**Reading a Nanobody Interface Through Successive Mutations: A Peptidase C39 Domain Target**

The target is a Peptidase C39 domain-containing protein from Enterobacterales.

Target sequence: MKTHPQYEPWLQGMLIIAKHYRLDFSAEHVRVTINHESQSPRQLVLEEMARQLGLGMRVVAAEAVSLDPWRLPLLAEFTGGQIAVITRMDNEGNVSLQFSGDGGLETTLTLEALGTRLKTLLVLRPLESTPDARGRLH

Starting nanobody sequence: QVQLQESGGGLVQAGGSLRLSCAASGYLPGILEIGWYRQAPGKEREFVAAILDSGSLKYADSVKGRFTISRDNAKNTVYLQMNSLKPEDTAVYYCAALQLGPEFIRYWGQGTQVTVSS

The two are predicted to dock like this:
Amino acid sequence: MKTHPQYEPWLQGMLIIAKHYRLDFSAEHVRVTINHESQSPRQLVLEEMARQLGLGMRVVAAEAVSLDPWRLPLLAEFTGGQIAVITRMDNEGNVSLQFSGDGGLETTLTLEALGTRLKTLLVLRPLESTPDARGRLH
Amino acid sequence: QVQLQESGGGLVQAGGSLRLSCAASGYLPGILEIGWYRQAPGKEREFVAAILDSGSLKYADSVKGRFTISRDNAKNTVYLQMNSLKPEDTAVYYCAALQLGPEFIRYWGQGTQVTVSS
Repeated sequence: MKTHPQYEPWLQGMLIIAKHYRLDFSAEHVRVTINHESQSPRQLVLEEMARQLGLGMRVVAAEAVSLDPWRLPLLAEFTGGQIAVITRMDNEGNVSLQFSGDGGLETTLTLEALGTRLKTLLVLRPLESTPDARGRLH
Repeated sequence: QVQLQESGGGLVQAGGSLRLSCAASGYLPGILEIGWYRQAPGKEREFVAAILDSGSLKYADSVKGRFTISRDNAKNTVYLQMNSLKPEDTAVYYCAALQLGPEFIRYWGQGTQVTVSS
């Protein structure tokens, strides 16, 4: 039993965010947890996945107004089930994303294209007790 | 709907080469990216290579320098040239495309087997 298909895209997105914060935790350890806890409510599984990567998780309103440069990166679920990390936003309304599972390929779309398709939007931040790769606490 | 048809898989000796093709058909407007993934027995499906509609390319580190992705827009076909093949490249190779429609939808081909013997 290797992976749970519904959670792997979320794990890949969380790994992108963990890398942004220079956290160095094992994806394989998280996969073991997913296989063990796959019958739990989805939000609890996602929270535990984030925790094992050293991240705290918070749900924010899934609306275009929540896409603020100060909140990036954000983990997004779209209405069609695709998962992406929103990584950057410029002042011209262009938003950069990395969809889960595409090796870090960066796609650029308008804020309008994203905002009408958002279903879930998560803020992930290092837990205060989690050192980054340089040993610093947040 | 987007339909993806892979071809070009087969058995090859280590050090050899293969070229995979992925023919795309159906309603093609809105494809943001198209590329290749692979899954070995007992392993997770992993990213291999992809091309954006802008022409930007990405490769997994494990294949950089050995594999080349390319596109023929006239034929709506994406290719994966695989050189210097190794036994660890043995997998089912899938073509996939991400389309921007009313929702974001990822479409998958049926896969083609690549087997690299030592």

Every structure and every outcome described here was computed; none was measured in an assay.

1. The binder was altered by F104R, and its predicted grip on the target was kept about as it was. The starting design therefore remained the parent. Position 104 lies in CDR3, where the parent's F104 packed against the target's F78, Q82, F99, L109 and R117. In the variant, R104 kept only Q82 and F99 from that group and formed a salt bridge with the target's D102. The binder as a whole also sat differently on the target. The new charge pairing may have made up for the lost hydrophobic packing, though the changed pose makes a direct comparison uncertain.

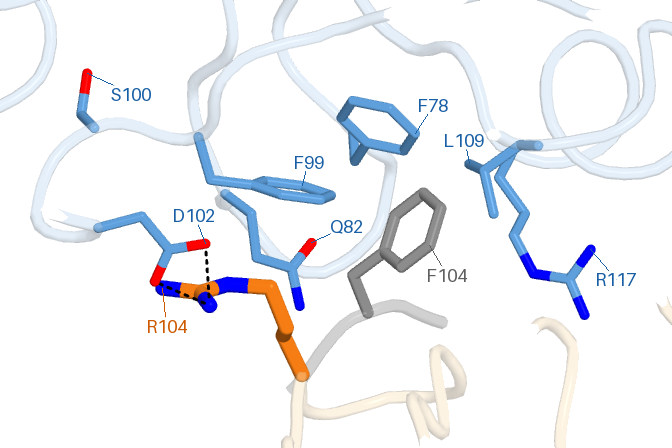
Close-up of F104R, with the old side chain in gray, the new one in orange and the target's residues, including F78, F99, D102 and R117, in blue. Here and below, any dashes link polar atoms that lie close in one sampled model; the discussion ignores those that don't recur across predictions.

2. It was the L52T variant whose binding was modelled next, and that binding was predicted to be stronger than the parent's. The mutation was carried forward. Residue 52 is in CDR2, and both the parent's leucine and the variant's threonine packed on the target's L105. Threonine is smaller and more polar than leucine, yet it held the same contact. The contacts alone do not explain the gain; they show only that the larger hydrophobic side chain was not needed here.

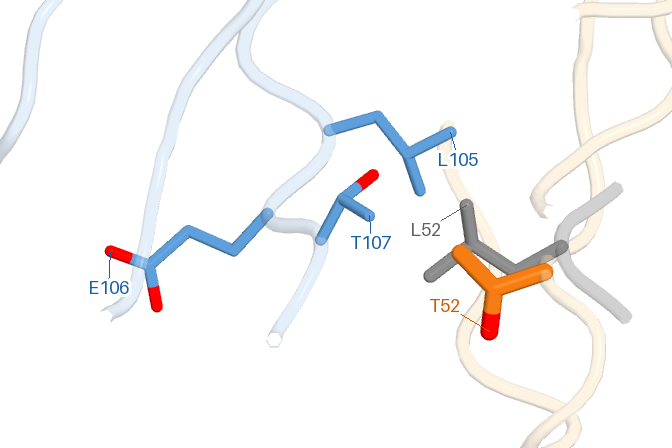
Close-up of L52T, with the target's L105, E106 and T107.

3. What the F104Y variant did to predicted binding, relative to the parent, was reduce it greatly. The mutation was dropped. The parent's F104, in CDR3, packed on the target's F78, Q82, F99, L109 and R117, whereas Y104 held no lasting contact with the target. Elsewhere, the binder's Y37 lost its hydrogen bond to the target's D102. Tyrosine differs from phenylalanine only by a hydroxyl group, so a likely reason is that this added polarity was poorly suited to a site lined partly by F78 and F99.

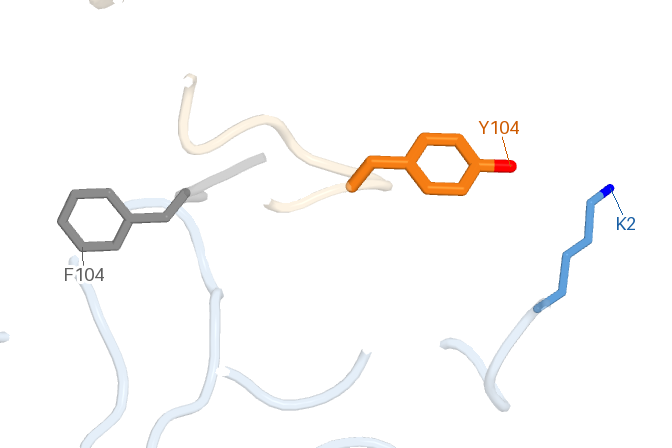
Close-up of F104Y, with the old binder laid onto the new pose and the target's K2 drawn.

4. The binder was altered by R106Y, and its predicted grip on the target was thereby greatly loosened. The parent was retained. R106 sits near the end of CDR3, where it formed a salt bridge with the target's D102. With tyrosine in its place, the model gave no dependable placement of the binder, so no new contacts could be read. Tyrosine is aromatic and can form hydrogen bonds, but it is normally uncharged, and losing the charge pairing with D102 probably contributed to the collapse.

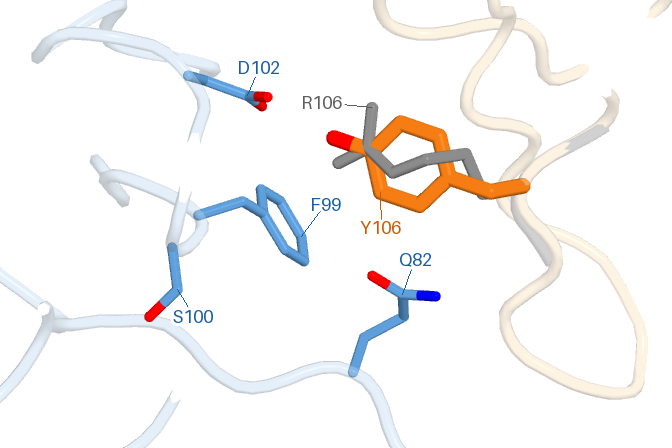
Close-up of R106Y, with the variant laid onto the earlier design's pose and the target's Q82, F99, S100 and D102 drawn.

5. It was the R106H variant whose binding was assessed next, and that binding was predicted to be far weaker than the parent's. The parent stayed in place. The same CDR3 arginine was replaced, and its salt bridge with the target's D102 disappeared. H106 packed on the target's F99 instead. Histidine carries only a partial positive charge near neutral pH, so it was probably a poor substitute for arginine beside an acidic residue, and the new aromatic contact did not make up the difference.

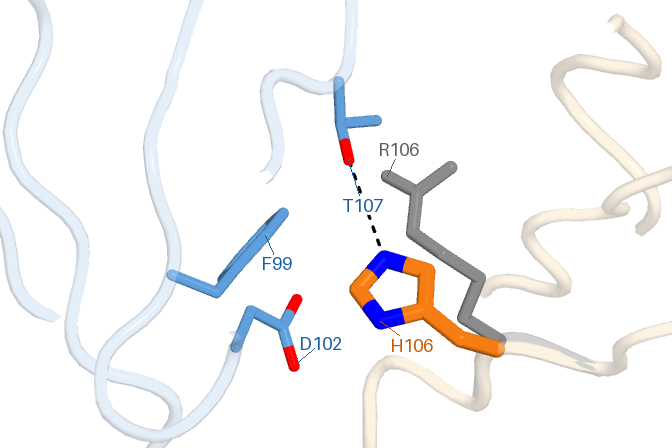
Close-up of R106H, with the old binder laid onto the new pose and the target's F99, D102 and T107 drawn.

6. What the K58N variant did to predicted binding, relative to the parent, was reduce it greatly. The mutation was not kept. K58, in CDR2, packed on the target's G103, G104 and L105. N58 made only slight contact with the target's E106, and the binder shifted on the surface. Three other contacts went with it: L32 with T107, F47 with D102, and T52 with L105. Asparagine is shorter than lysine, and probably could not cover the same stretch of the target.

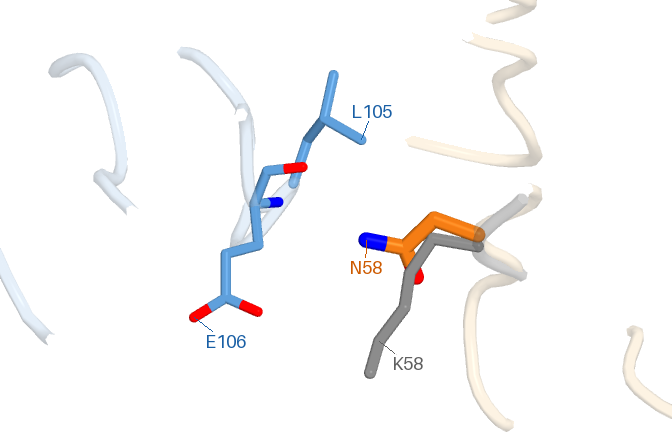
Close-up of K58N, with the old binder laid onto the new pose and the target's L105 and E106 drawn.

7. The binder was altered by F104W, and its predicted grip on the target was greatly loosened. The parent was unchanged. F104 had packed on the target's F78, Q82, F99, L109 and R117. With tryptophan there, the model found no trustworthy pose, so the new side chain's contacts could not be judged. Tryptophan is hydrophobic and aromatic, like phenylalanine, but bulkier; its size is the likeliest objection at this CDR3 position.

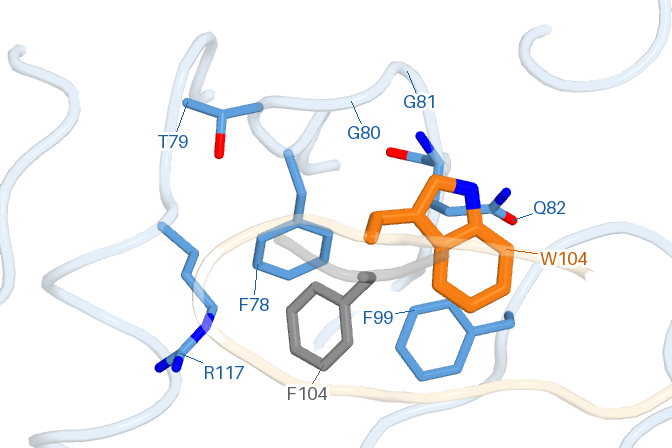
Close-up of F104W, with the variant laid onto the earlier design's pose and target residues including F78, Q82, F99 and R117 drawn.

8. It was the L32Y variant whose binding was modelled next, and that binding was predicted to be far weaker than the parent's. The mutation was set aside. L32, in CDR1, packed on the target's T107 and L109; Y32 kept L109 but lost T107, and the binder shifted. Y37 gained packing on L105 but gave up its hydrogen bond to D102, and F47 also lost its contact with D102. The binder's E33 moved away from D102, relieving a proximity of like charges, yet this did not rescue the variant. The larger, more polar tyrosine probably fitted less well than leucine.

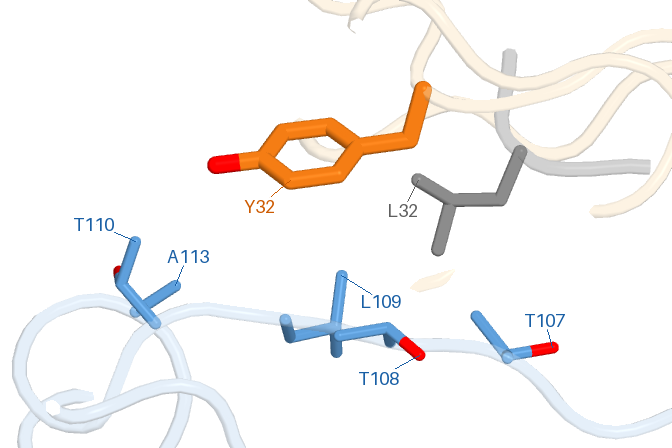
Close-up of L32Y, with the target's T107, T108, L109, T110 and A113.

9. What the L57M variant did to predicted binding, relative to the parent, was essentially nothing. The parent therefore stayed as it was. Residue 57 is at the edge of the interface in CDR2, where leucine and methionine alike made only marginal contact with the target's L105. Both side chains are hydrophobic and similar in size, and with so little contact to alter, a neutral result is unsurprising.

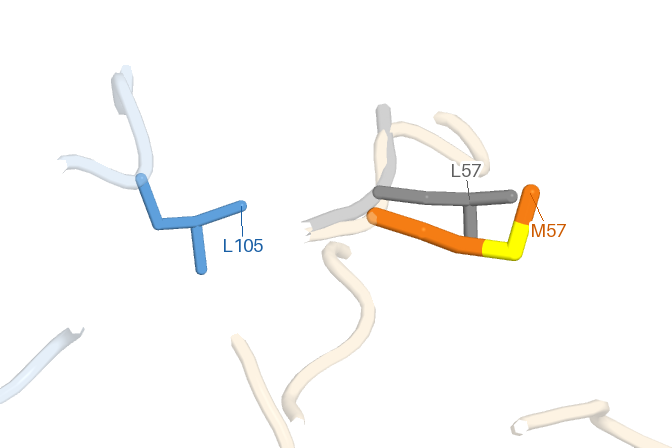
Close-up of L57M, with the target's L105.

10. The binder was altered by R106A, and its predicted grip on the target was greatly loosened. The parent was kept. The mutation removed most of the CDR3 arginine's side chain, and with it the salt bridge to the target's D102. No reliable pose emerged for the variant. Alanine is small and uncharged, so it could not replace the pairing with D102, which is the probable reason for the loss.

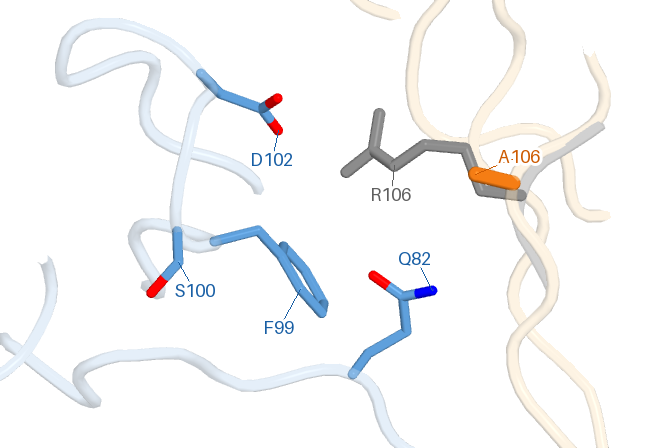
Close-up of R106A, with the variant laid onto the earlier design's pose and the target's Q82, F99, S100 and D102 drawn.

11. It was the F104I variant whose binding was assessed next, and that binding was predicted to be stronger than the parent's. The mutation was carried forward alongside L52T. I104 kept the packing of F104 on the target's F78, Q82, F99 and R117, but gave up L109. The binder's L100, also in CDR3, gained contact with L109. Isoleucine is hydrophobic without being aromatic, and smaller than phenylalanine; that combination probably suited this site.

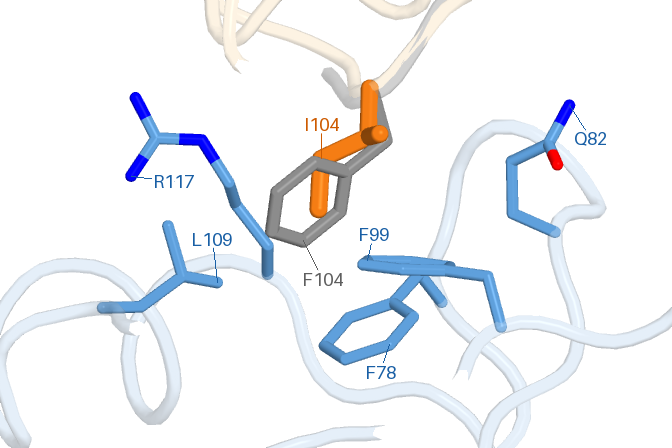
Close-up of F104I, with the target's F78, Q82, F99, L109 and R117.

12. What the L32F variant did to predicted binding, relative to the parent, was reduce it greatly. The mutation was rejected. F32 packed on the target's L109 but no longer on T107, and the binder shifted. There were gains: Y37 packed on L105, and the backbones of L100 and P102 formed hydrogen bonds to R117 and T79, respectively. Against these, Y37 lost its hydrogen bond to D102, and E33 lost its packing on L105 while moving away from the like charge of D102. Phenylalanine lacks tyrosine's hydroxyl, so its aromatic bulk is the more likely problem in this CDR1 position.

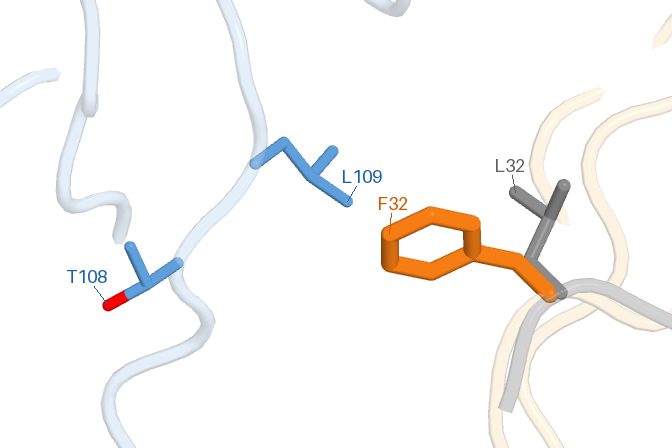
Close-up of L32F, with the old binder laid onto the new pose and the target's T108 and L109 drawn.

13. The binder was altered by L100Y, and its predicted grip on the target was loosened. The parent was retained. L100, in CDR3, packed on the target's L109 and R117; Y100 kept both and added A113, while E33 gained packing on D102. Elsewhere, Y37 lost its hydrogen bond to D102, E44 lost one to T3, and I104 lost its contact with Q82. The bulkier tyrosine probably gained its local contact at the expense of the surrounding arrangement.

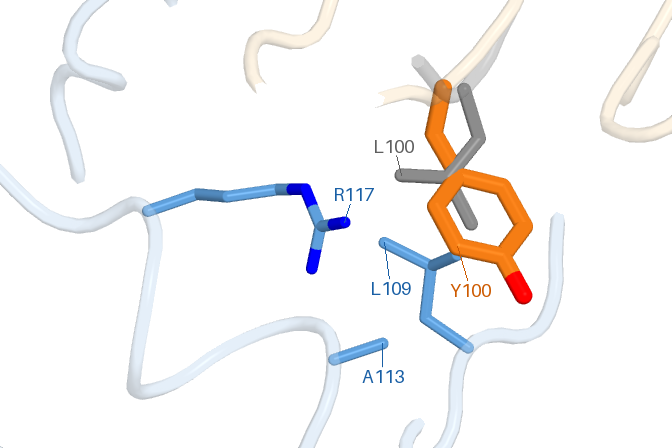
Close-up of L100Y, with the target's L109, A113 and R117.

14. It was the R106S variant whose binding was modelled next, and that binding was predicted to be far weaker than the parent's. The mutation was not carried forward. The parent's salt bridge between R106 and the target's D102 was again removed, and the variant had no pose that could be relied on. Serine is polar but small and uncharged, which suggests that polarity alone was not enough opposite D102.

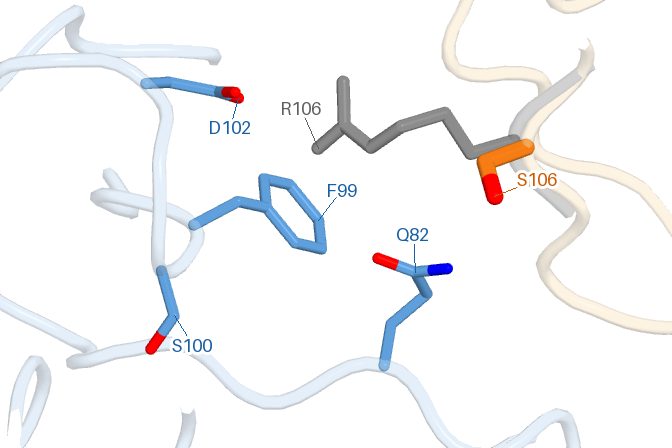
Close-up of R106S, with the variant laid onto the earlier design's pose and the target's Q82, F99, S100 and D102 drawn.

15. What the L32M variant did to predicted binding, relative to the parent, was reduce it greatly. The parent remained in place. M32 packed on the same target residues as L32, T107 and L109, but the binder shifted. E33 lost its packing on L105 and its closeness to D102, and E44 lost its hydrogen bond to T3. Methionine is hydrophobic like leucine, so the direct contacts at residue 32 do not explain so large a loss; the disturbance elsewhere is only a partial clue.

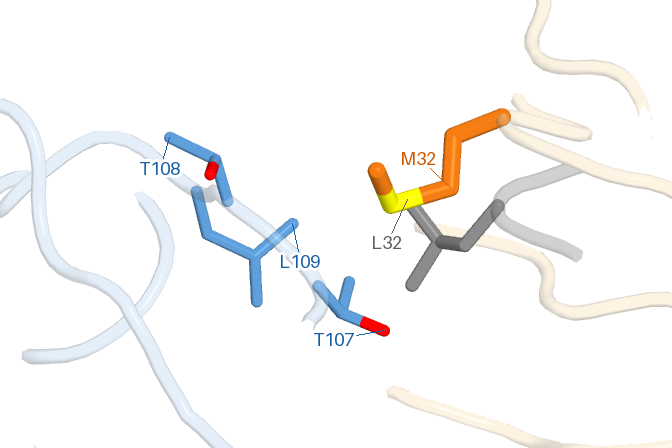
Close-up of L32M, with the target's T107, T108 and L109.

16. The binder was altered by L28T, and its predicted grip on the target was tightened. The mutation was carried forward. Residue 28 is in CDR1, but neither L28 nor T28 held a lasting contact with the target. The interface therefore offers no explanation for the gain. Exchanging an exposed hydrophobic residue for a polar one might have helped the binder itself, but that remains a guess.

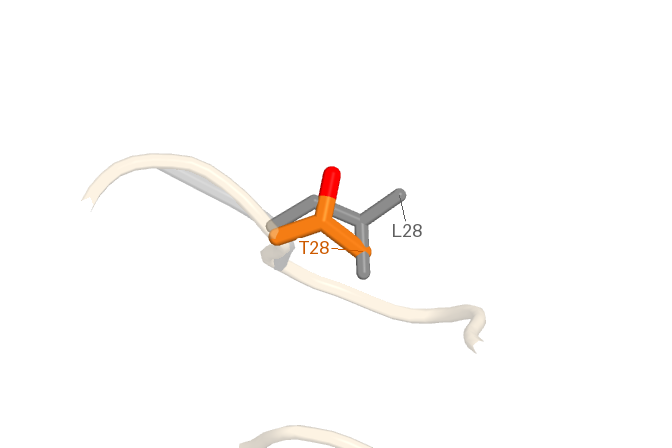
Close-up of L28T, where no target residue is close enough to be drawn.

The overall best design was L52T/F104I/L28T, predicted to bind far better than the starting nanobody.

Final nanobody sequence: QVQLQESGGGLVQAGGSLRLSCAASGYTPGILEIGWYRQAPGKEREFVAAITDSGSLKYADSVKGRFTISRDNAKNTVYLQMNSLKPEDTAVYYCAALQLGPEIIRYWGQGTQVTVSS

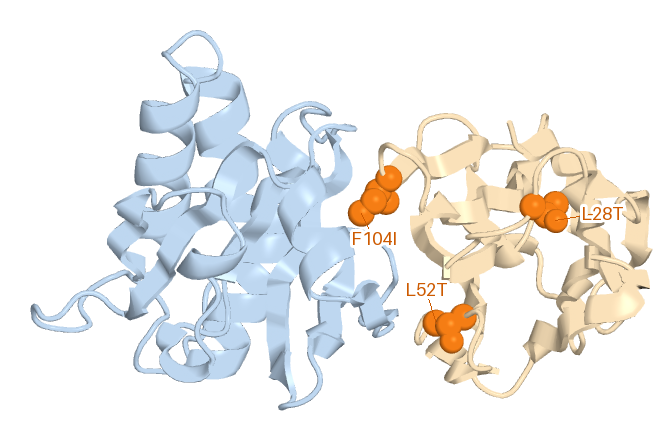
The whole final complex, with the target in pale blue, the binder in pale orange and the side chains that differ from the start as orange spheres.

The predictions favor a binder that meets this target with a positive charge at one point and compact hydrophobic side chains around it. The clearest case is position 106. Arginine formed a salt bridge with the target's D102, and tyrosine, histidine, alanine and serine were all predicted to be far worse. At position 104, beside F78, Q82, F99 and R117, isoleucine was favored over phenylalanine, while tyrosine and tryptophan fared badly. Arginine there was roughly neutral, but it was tried only in the starting design and in a different pose.

Position 32 favored leucine, facing T107 and L109; tyrosine, phenylalanine and even methionine were predicted to cost a great deal. Leucine was also preferred to tyrosine at position 100, near L109 and R117. In CDR2, lysine at 58 was favored over asparagine for covering G104 and L105, and threonine at 52 was favored over leucine against L105. Position 57 tolerated either leucine or methionine. Threonine at 28 was favored without touching the target, so its benefit should not be credited to a contact.

Y37, with its hydrogen bond to D102, and F47, packing on D102 and G103, also appear to support the interface, but neither was mutated. E33 remains close to the like charge of D102, a possible weakness that was never tested directly. The predictions advise against removing the charge at 106, adding aromatic bulk at 32 or 100, and judging a mutation by its local contacts alone.